# Substitutions in a minibinder against Sphingobium cytochrome c

The starting design is a 71-residue minibinder that meets its target, cytochrome c from Sphingobium, with two helices and the loop that follows them.

Target: MKNIALVAICLPLILTACQKHSAHAGGTEVRSGVLHEAMKDVVAPQAQILWDVSNRGMNDEGAPDGSRLTDEDWAKIIAAGASLEAKATELAETKKIVVARPGETIQDQENPGASTPQQVQAFIDKDPESFSAMAQALAQSGKEFSEAAKQRDAVKLAALSGALDQVCEDCHLRYWYPQQATPQ

Starting design: MSLVKYQELLKEAEKRVEKSNESELEKRKLFRKIFDLLRFVYLNIHAIVPEKKMKKFEKKFNKLMKKVRKV

The predicted pose of the binder on its target:
């Protein structure tokens, strides 16, 4: 009876601990080696958080006002900045970027002024070091957001919010819209 | 209209507001609206945008352009 009771108690505790540890330790990192999915599933949602929270830190005259941000707001920026940094670093360190799986589509791909997934792939493959440098700029942006939020620096937060627009636009103009003036 | 075309028109609107005689406060209000719409493009070019979301964006765009044409 003692041996059966000890085994039964140990089994539930072991299983609970293993399940909790395995679920937490096995918590899936985003398995995106596919660029358009990394942009859609991680980069875009994190950038949205950074912009939305940064906007709350602006007064009605458009000047930074950190008193408008709660502790939760600062924590959201720290987390979103770190997630953006991690994903962008992964992209910068990927030797062979895959833009899309076969059959996957992106917005505007049938518009003559926008790139297809295959054209984006070709542009990156032609100069992978330039893509990596742009991904590093995005990673640096995420890092600086987290650092500014740790210091509760609303002035820096506002500057970083505007700079993120430029980081996004530069990459998209190079790869998604390289022919901006192309007639419709 | 494609997101690429919206992006081009929003950049043109930004230049028009910058060159306008509006006060700095009014320019900042218009720039905020322009930047919010440009961010929609950056966030959504990576995948197909649902029609309902696109129509909401287009309504905001048209409302903004009415204001920008008057500056």
């Amino acid at each position: 009876m003692k041996n059966i009771a000890l085994v039964a108690i140990c089994l539930p505790l072991i299983l609970t601990a293993c399940q909790k540890h395995s679920a937490h330790a096995g918590g899936t990192e985003v398995r995106s080696g596919v660029l358009h999915e990394a942009m859609k599933d991680v980069v875009a949602p994190q950038a949205q958080i950074l912009w939305d929270v940064s906007n709350r830190g602006m007064n009605d005259e458009g000047a930074p006002d950190g008193s408008r941000l709660t502790d939760e707001d600062w924590a959201k920026i720290i987390a979103a900045g770190a997630s953006l940094e991690a994903k962008a670093t992964e992209l910068a360190e990927t030797k062979k970027i895959v833009v899309a799986r076969p059959g996957e589509t992106i917005q505007d791909q049938e518009n003559p002024g926008a790139s297809t997934p295959q054209q984006v792939q070709a542009f990156i493959d032609k100069d992978p070091e330039s893509f990596s440098a742009m991904a590093q700029a995005l990673a640096q942006s995420g890092k600086e957001f987290s650092e500014a939020a740790k210091q509760r620096d609303a002035v820096k937060l506002a500057a970083l919010s505007g700079a993120l627009d430029q980081v996004c636009e530069d990459c998209h103009l190079r790869y998604w819209y390289p022919q901006q003036a192309t007639p419709q | 209209m494609s997101l690429v075309k919206y992006q081009e028109l929003l950049k043109e609107a930004e230049k028009r507001v910058e060159k306008s005689n509006e006060s700095e406060l009014e320019k900042r209000k218009l720039f905020r609206k322009i930047f919010d719409l440009l961010r929609f493009v950056y966030l959504n070019i990576h995948a197909i945008v649902p029609e309902k979301k696109m129509k909401k964006f287009e309504k905001k765009f048209n409302k903004l352009m009415k204001k920008v044409r008057k500056v």

The binder's first helix lies against target Asp108, Glu169 and Gln180. Its second helix crosses target Trp51 and Asp165, and the loop settles among target His36, Gln107, His172 and Trp176. All structures and outcomes here are computed, not measured in a laboratory. Each trial alters the template, meaning the best binder so far.

1. Say we engineer E8D/R39Y into the binder, where Glu8 touches target Gln180, and Arg39 rests on target Trp51 while forming a salt bridge with Asp165. Is the prediction a gain, a loss or no real change in binding? A large loss. The binder can no longer be placed with confidence. Tyrosine cannot supply arginine's positive charge, a plausible cause, though the shorter Asp8 may contribute.

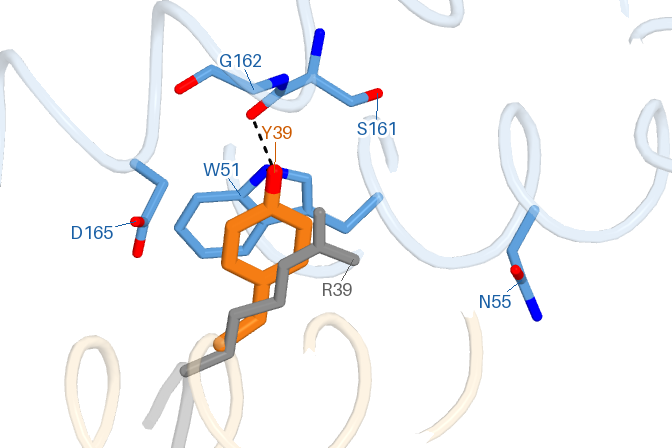
R39Y near target Trp51 and Asp165, with the old side chain gray, the new one orange and target residues blue. The close-ups each come from a single predicted structure, whose polar contacts are dashed; some don't hold up in repeat predictions, and the text doesn't count them.

2. Binder Val41 only grazes target Tyr177. Does V41Q disrupt the predicted association? Yes, severely, and no reliable arrangement of the complex emerges. So slight a contact does not explain this; perhaps a longer, polar side chain disturbs the binder's own packing.

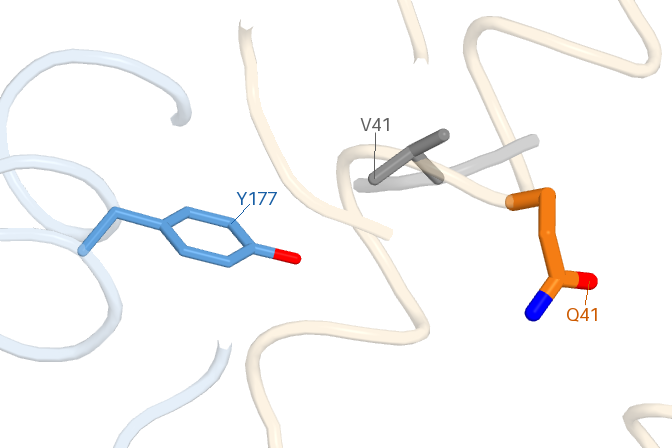
V41Q beside target Tyr177.

3. Binder Tyr42 lies against target Asp165, Cys168 and Glu169, hydrogen-bonding to the last, while binder Asn44 skims target Gln107. Should Y42F/N44D be considered a predicted downgrade? Yes, a large one. Phe42 touches target Glu169 and His172 without the hydrogen bond, and Asp44 stays peripheral. The missing hydroxyl, the shifted ring or the added negative charge could be responsible.

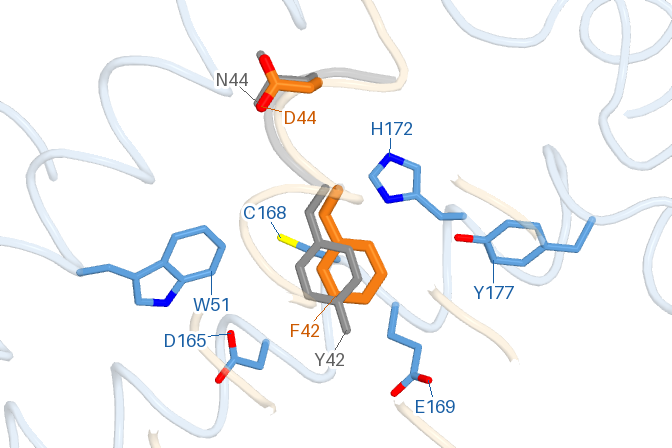
Y42F/N44D with target Asp165, Cys168, Glu169 and His172.

4. Suppose we make E8K/A47S, at positions touching target Gln180 and Lys40 respectively. Gain, loss or no real change? A predicted gain, and this becomes the template. Both contacts persist, and Ser47 adds a hydrogen bond to target His36. That bond may secure the loop, while Lys8 may suit the acidic surface nearby; their contributions cannot be separated.

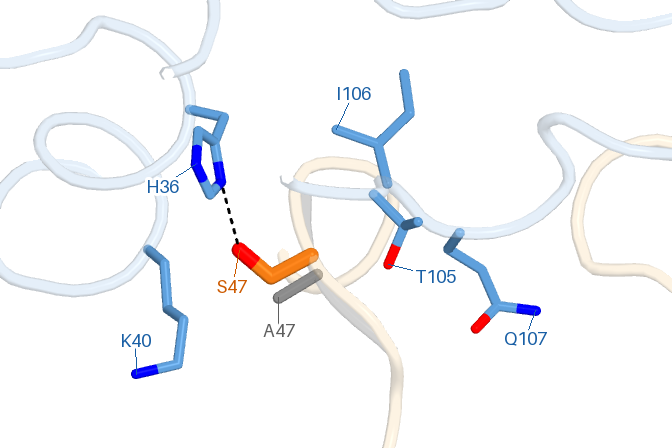
A47S near target His36 and Lys40.

5. Binder Lys8 touches target Gln180, and binder Val49 holds target Gln107 through packing and a backbone hydrogen bond. Does K8N/V49L disrupt association? No, predicted association is essentially unaffected, and the template stays. Asn8 hydrogen-bonds to target Gln180, while Leu49 keeps the backbone bond but loses the packing. Small gains and losses may cancel.

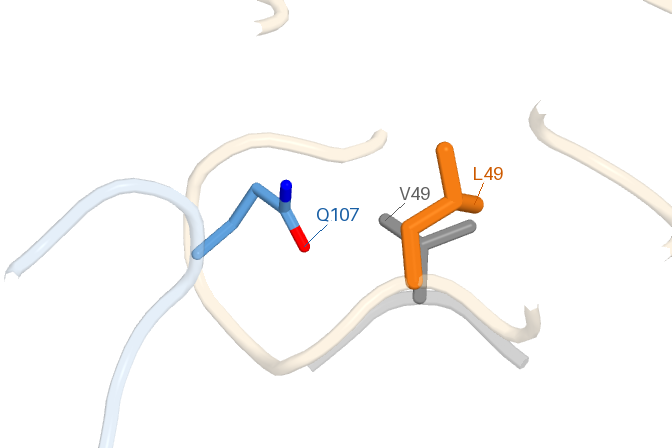
V49L beside target Gln107.

6. Binder Val4 contacts target Asp108, Ala114, Tyr177 and Gln180. Binder His46 nestles against target His36, Met39 and Trp176 and hydrogen-bonds to His172. Is V4A/H46M a downgrade from the template? Yes, a predicted downgrade. Ala4 retains only target Tyr177. Met46 fills the pocket without bonding to target His172, and binder Ser47 loses its hydrogen bond too. Either reduced packing or lost polar contacts could account for this.

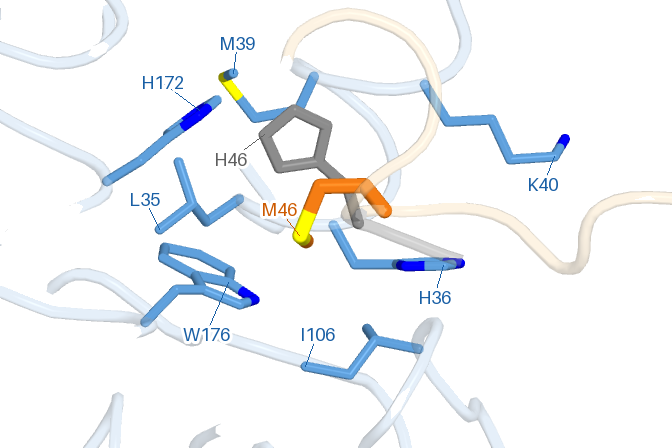
H46M among target His36, Met39, Ile106, His172 and Trp176.

7. Say we introduce S2D/H46F, replacing that same histidine along with Ser2, which touches target Asp108 and hydrogen-bonds to Asn111. Does predicted binding rise, fall or hold? It falls. Asp2 keeps its hydrogen bond but brings a like charge close to target Asp108, while Phe46 loses target His172 and Trp176. Repulsion and a poorer pocket fit are both plausible causes.

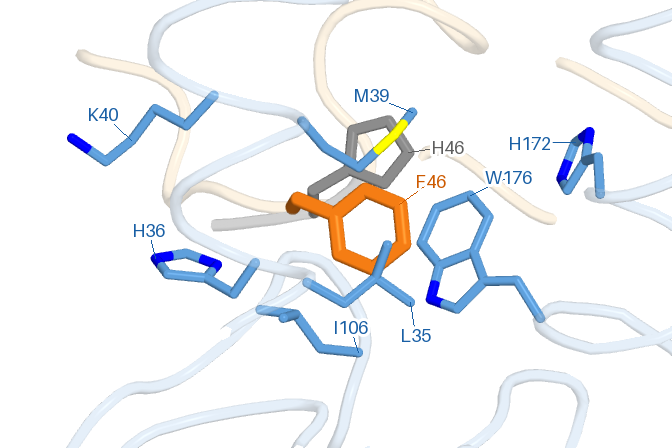
H46F among target His36, Met39, His172 and Trp176.

8. Binder Ile48 leans on target Thr105 and Ile106. Does I48Q disrupt the modelled association? Yes, it does. The glutamine hydrogen-bonds to target Thr105 and the Ile106 backbone, but the packing goes, and binder His46 and Ser47 loosen their hold on target His36. The new bonds probably do not repay the lost nonpolar contact.

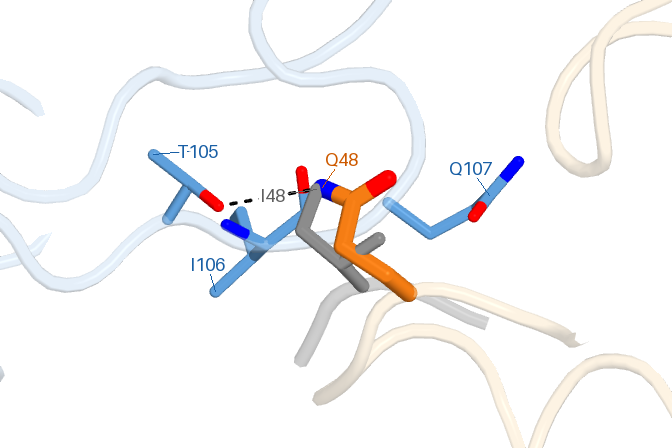
I48Q beside target Thr105, Ile106 and Gln107.

9. Binder Arg32 hydrogen-bonds to target Asn55, and binder Ile48 still covers target Thr105 and Ile106. Should R32F/I48P count as a downgrade? No, it is a predicted upgrade and becomes the template. Phe32 meets target Gly62, Pro48 preserves the packing, and binder Ile45 gains contact with target Gln107. Proline may steady the loop while staying nonpolar, though the benefit could equally come from Phe32.

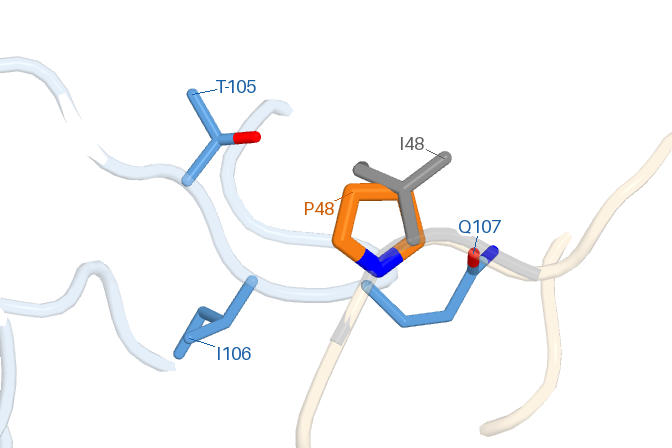
I48P beside target Thr105, Ile106 and Gln107.

10. Suppose we make R39K alone, at the arginine spanning target Trp51 and Asp165. Gain, loss or no real change in predicted binding? A large loss. Lys39 keeps the salt bridge and tryptophan contact but no longer packs against target Asp165, and binder Ser2 and Val4 lose packing with target Asp108. Charge alone seems insufficient; arginine's broad, flat end may help seat the binder.

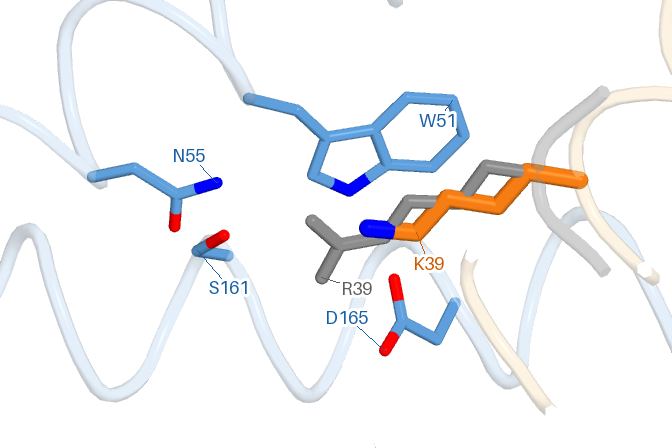
R39K near target Trp51 and Asp165.

11. Binder Ile45 sits among target Gln107, Asp108, His172, Trp176 and Tyr177. Does I45T disrupt the predicted association? Yes, severely. Thr45 hydrogen-bonds to target His172, Tyr177 and the Gln107 backbone, but its packing shrinks to His172 and Trp176. This partly aromatic pocket apparently values hydrophobic bulk above extra hydrogen bonds.

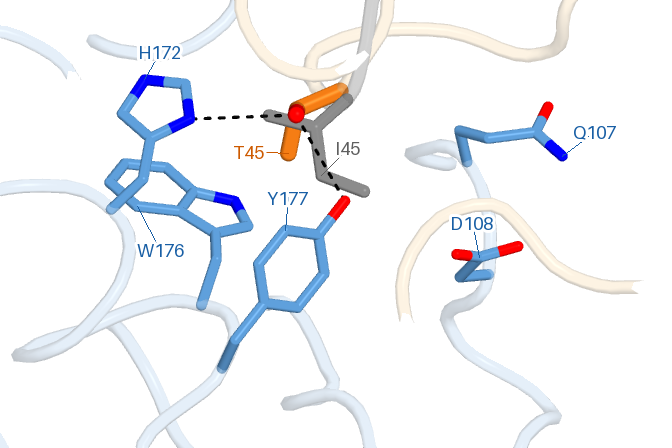
I45T among target Gln107, Asp108, His172, Trp176 and Tyr177.

12. Binder Gln7 hydrogen-bonds to target Glu169 and touches Tyr177. Is Q7H a downgrade? No, a predicted upgrade, carried forward as the template. His7 keeps both contacts and adds packing and a hydrogen bond with target Gln180, which also bonds to the backbone of binder Val4. The ring's two nitrogens likely help it bridge these polar partners.

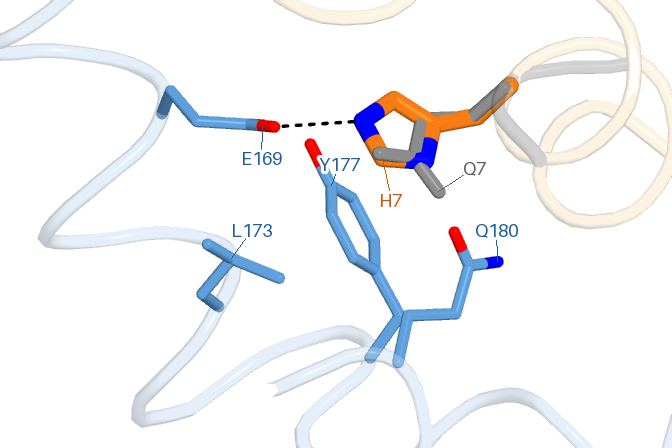
Q7H near target Glu169, Tyr177 and Gln180.

13. Say we engineer L43K, where leucine covers target Ala44, Gln48 and Trp51. Gain, loss or no real change? No real change is predicted, so the template stays. Lys43 retains those contacts and hydrogen-bonds to target Gln48. Its long carbon chain probably stands in for leucine.

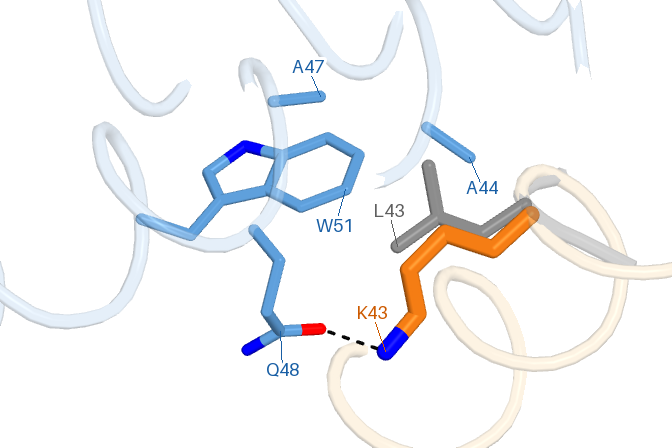
L43K against target Ala44, Gln48 and Trp51.

14. Binder Arg39 pairs with target Asp165, and binder His46 bonds to target His172 and, through its backbone, His36. Does R39K/H46E disrupt association? Yes, predicted association weakens. Lys39 again keeps the salt bridge but loses packing with target Asp165. Glu46 retains the bond to target His172 but not to His36. Since R39K was harmful alone, glutamate's own effect is uncertain.

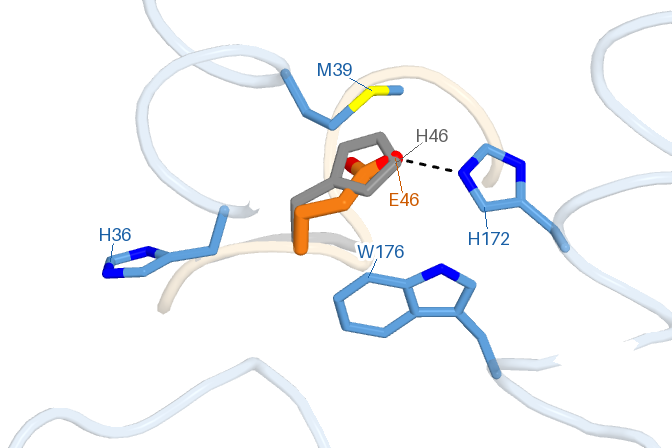
H46E among target His36, Met39, His172 and Trp176.

15. Binder Leu43 reaches target Ala44, Gln48 and Trp51, while binder Pro48 rests on target Thr105 and Ile106. Should L43V/P48Q be considered a downgrade? Yes, a predicted downgrade. Val43 falls short of target Trp51, and the new glutamine merely brushes target Gln107. Lost packing at either position could explain the result.

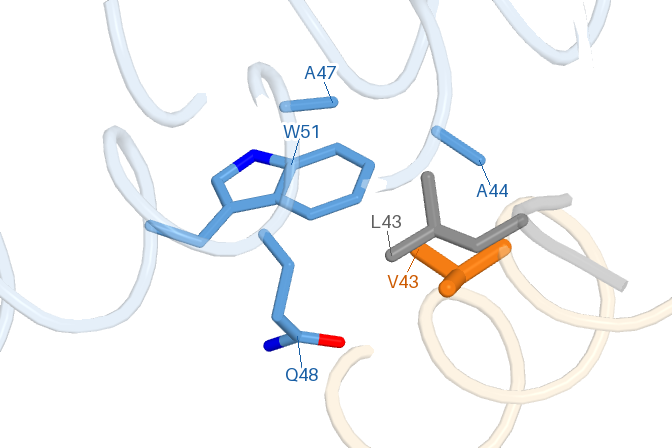
L43V near target Ala44, Gln48 and Trp51.

The best design is the template from trial 12, carrying Q7H/E8K/R32F/A47S/I48P. It is predicted to bind far better than the starting design, with a confidently modelled interface.

Final design: MSLVKYHKLLKEAEKRVEKSNESELEKRKLFFKIFDLLRFVYLNIHSPVPEKKMKKFEKKFNKLMKKVRKV

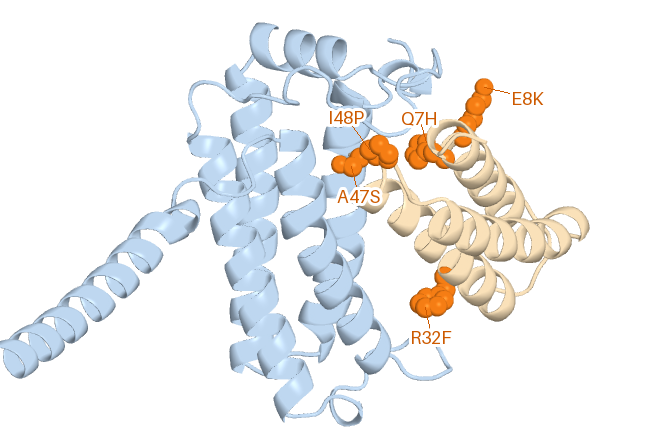
The final complex, with the target pale blue, the binder pale orange and side chains that differ from the start as orange spheres.

The predictions favor a binder anchored by arginine at 39, against target Trp51 and Asp165, and by hydrophobic isoleucine at 45, beside target His172. They also favor histidine at 7 to bridge target Glu169 and Gln180, a nonpolar residue at 48 over target Thr105 and Ile106, and valine over glutamine at 41.

Paired substitutions give less certain support to binder Val4, Phe32, Tyr42, His46 and Ser47. Tyr42 lacks its original hydrogen bond in the final complex, so its packing may matter more. Binder position 8 appears tolerant, and 43 accepts leucine or lysine, both long enough to reach target Trp51. The predictions discourage lysine at 39, trading nonpolar packing for hydrogen bonds at 45 or 48 and, more tentatively, placing negative charge beside target Asp108.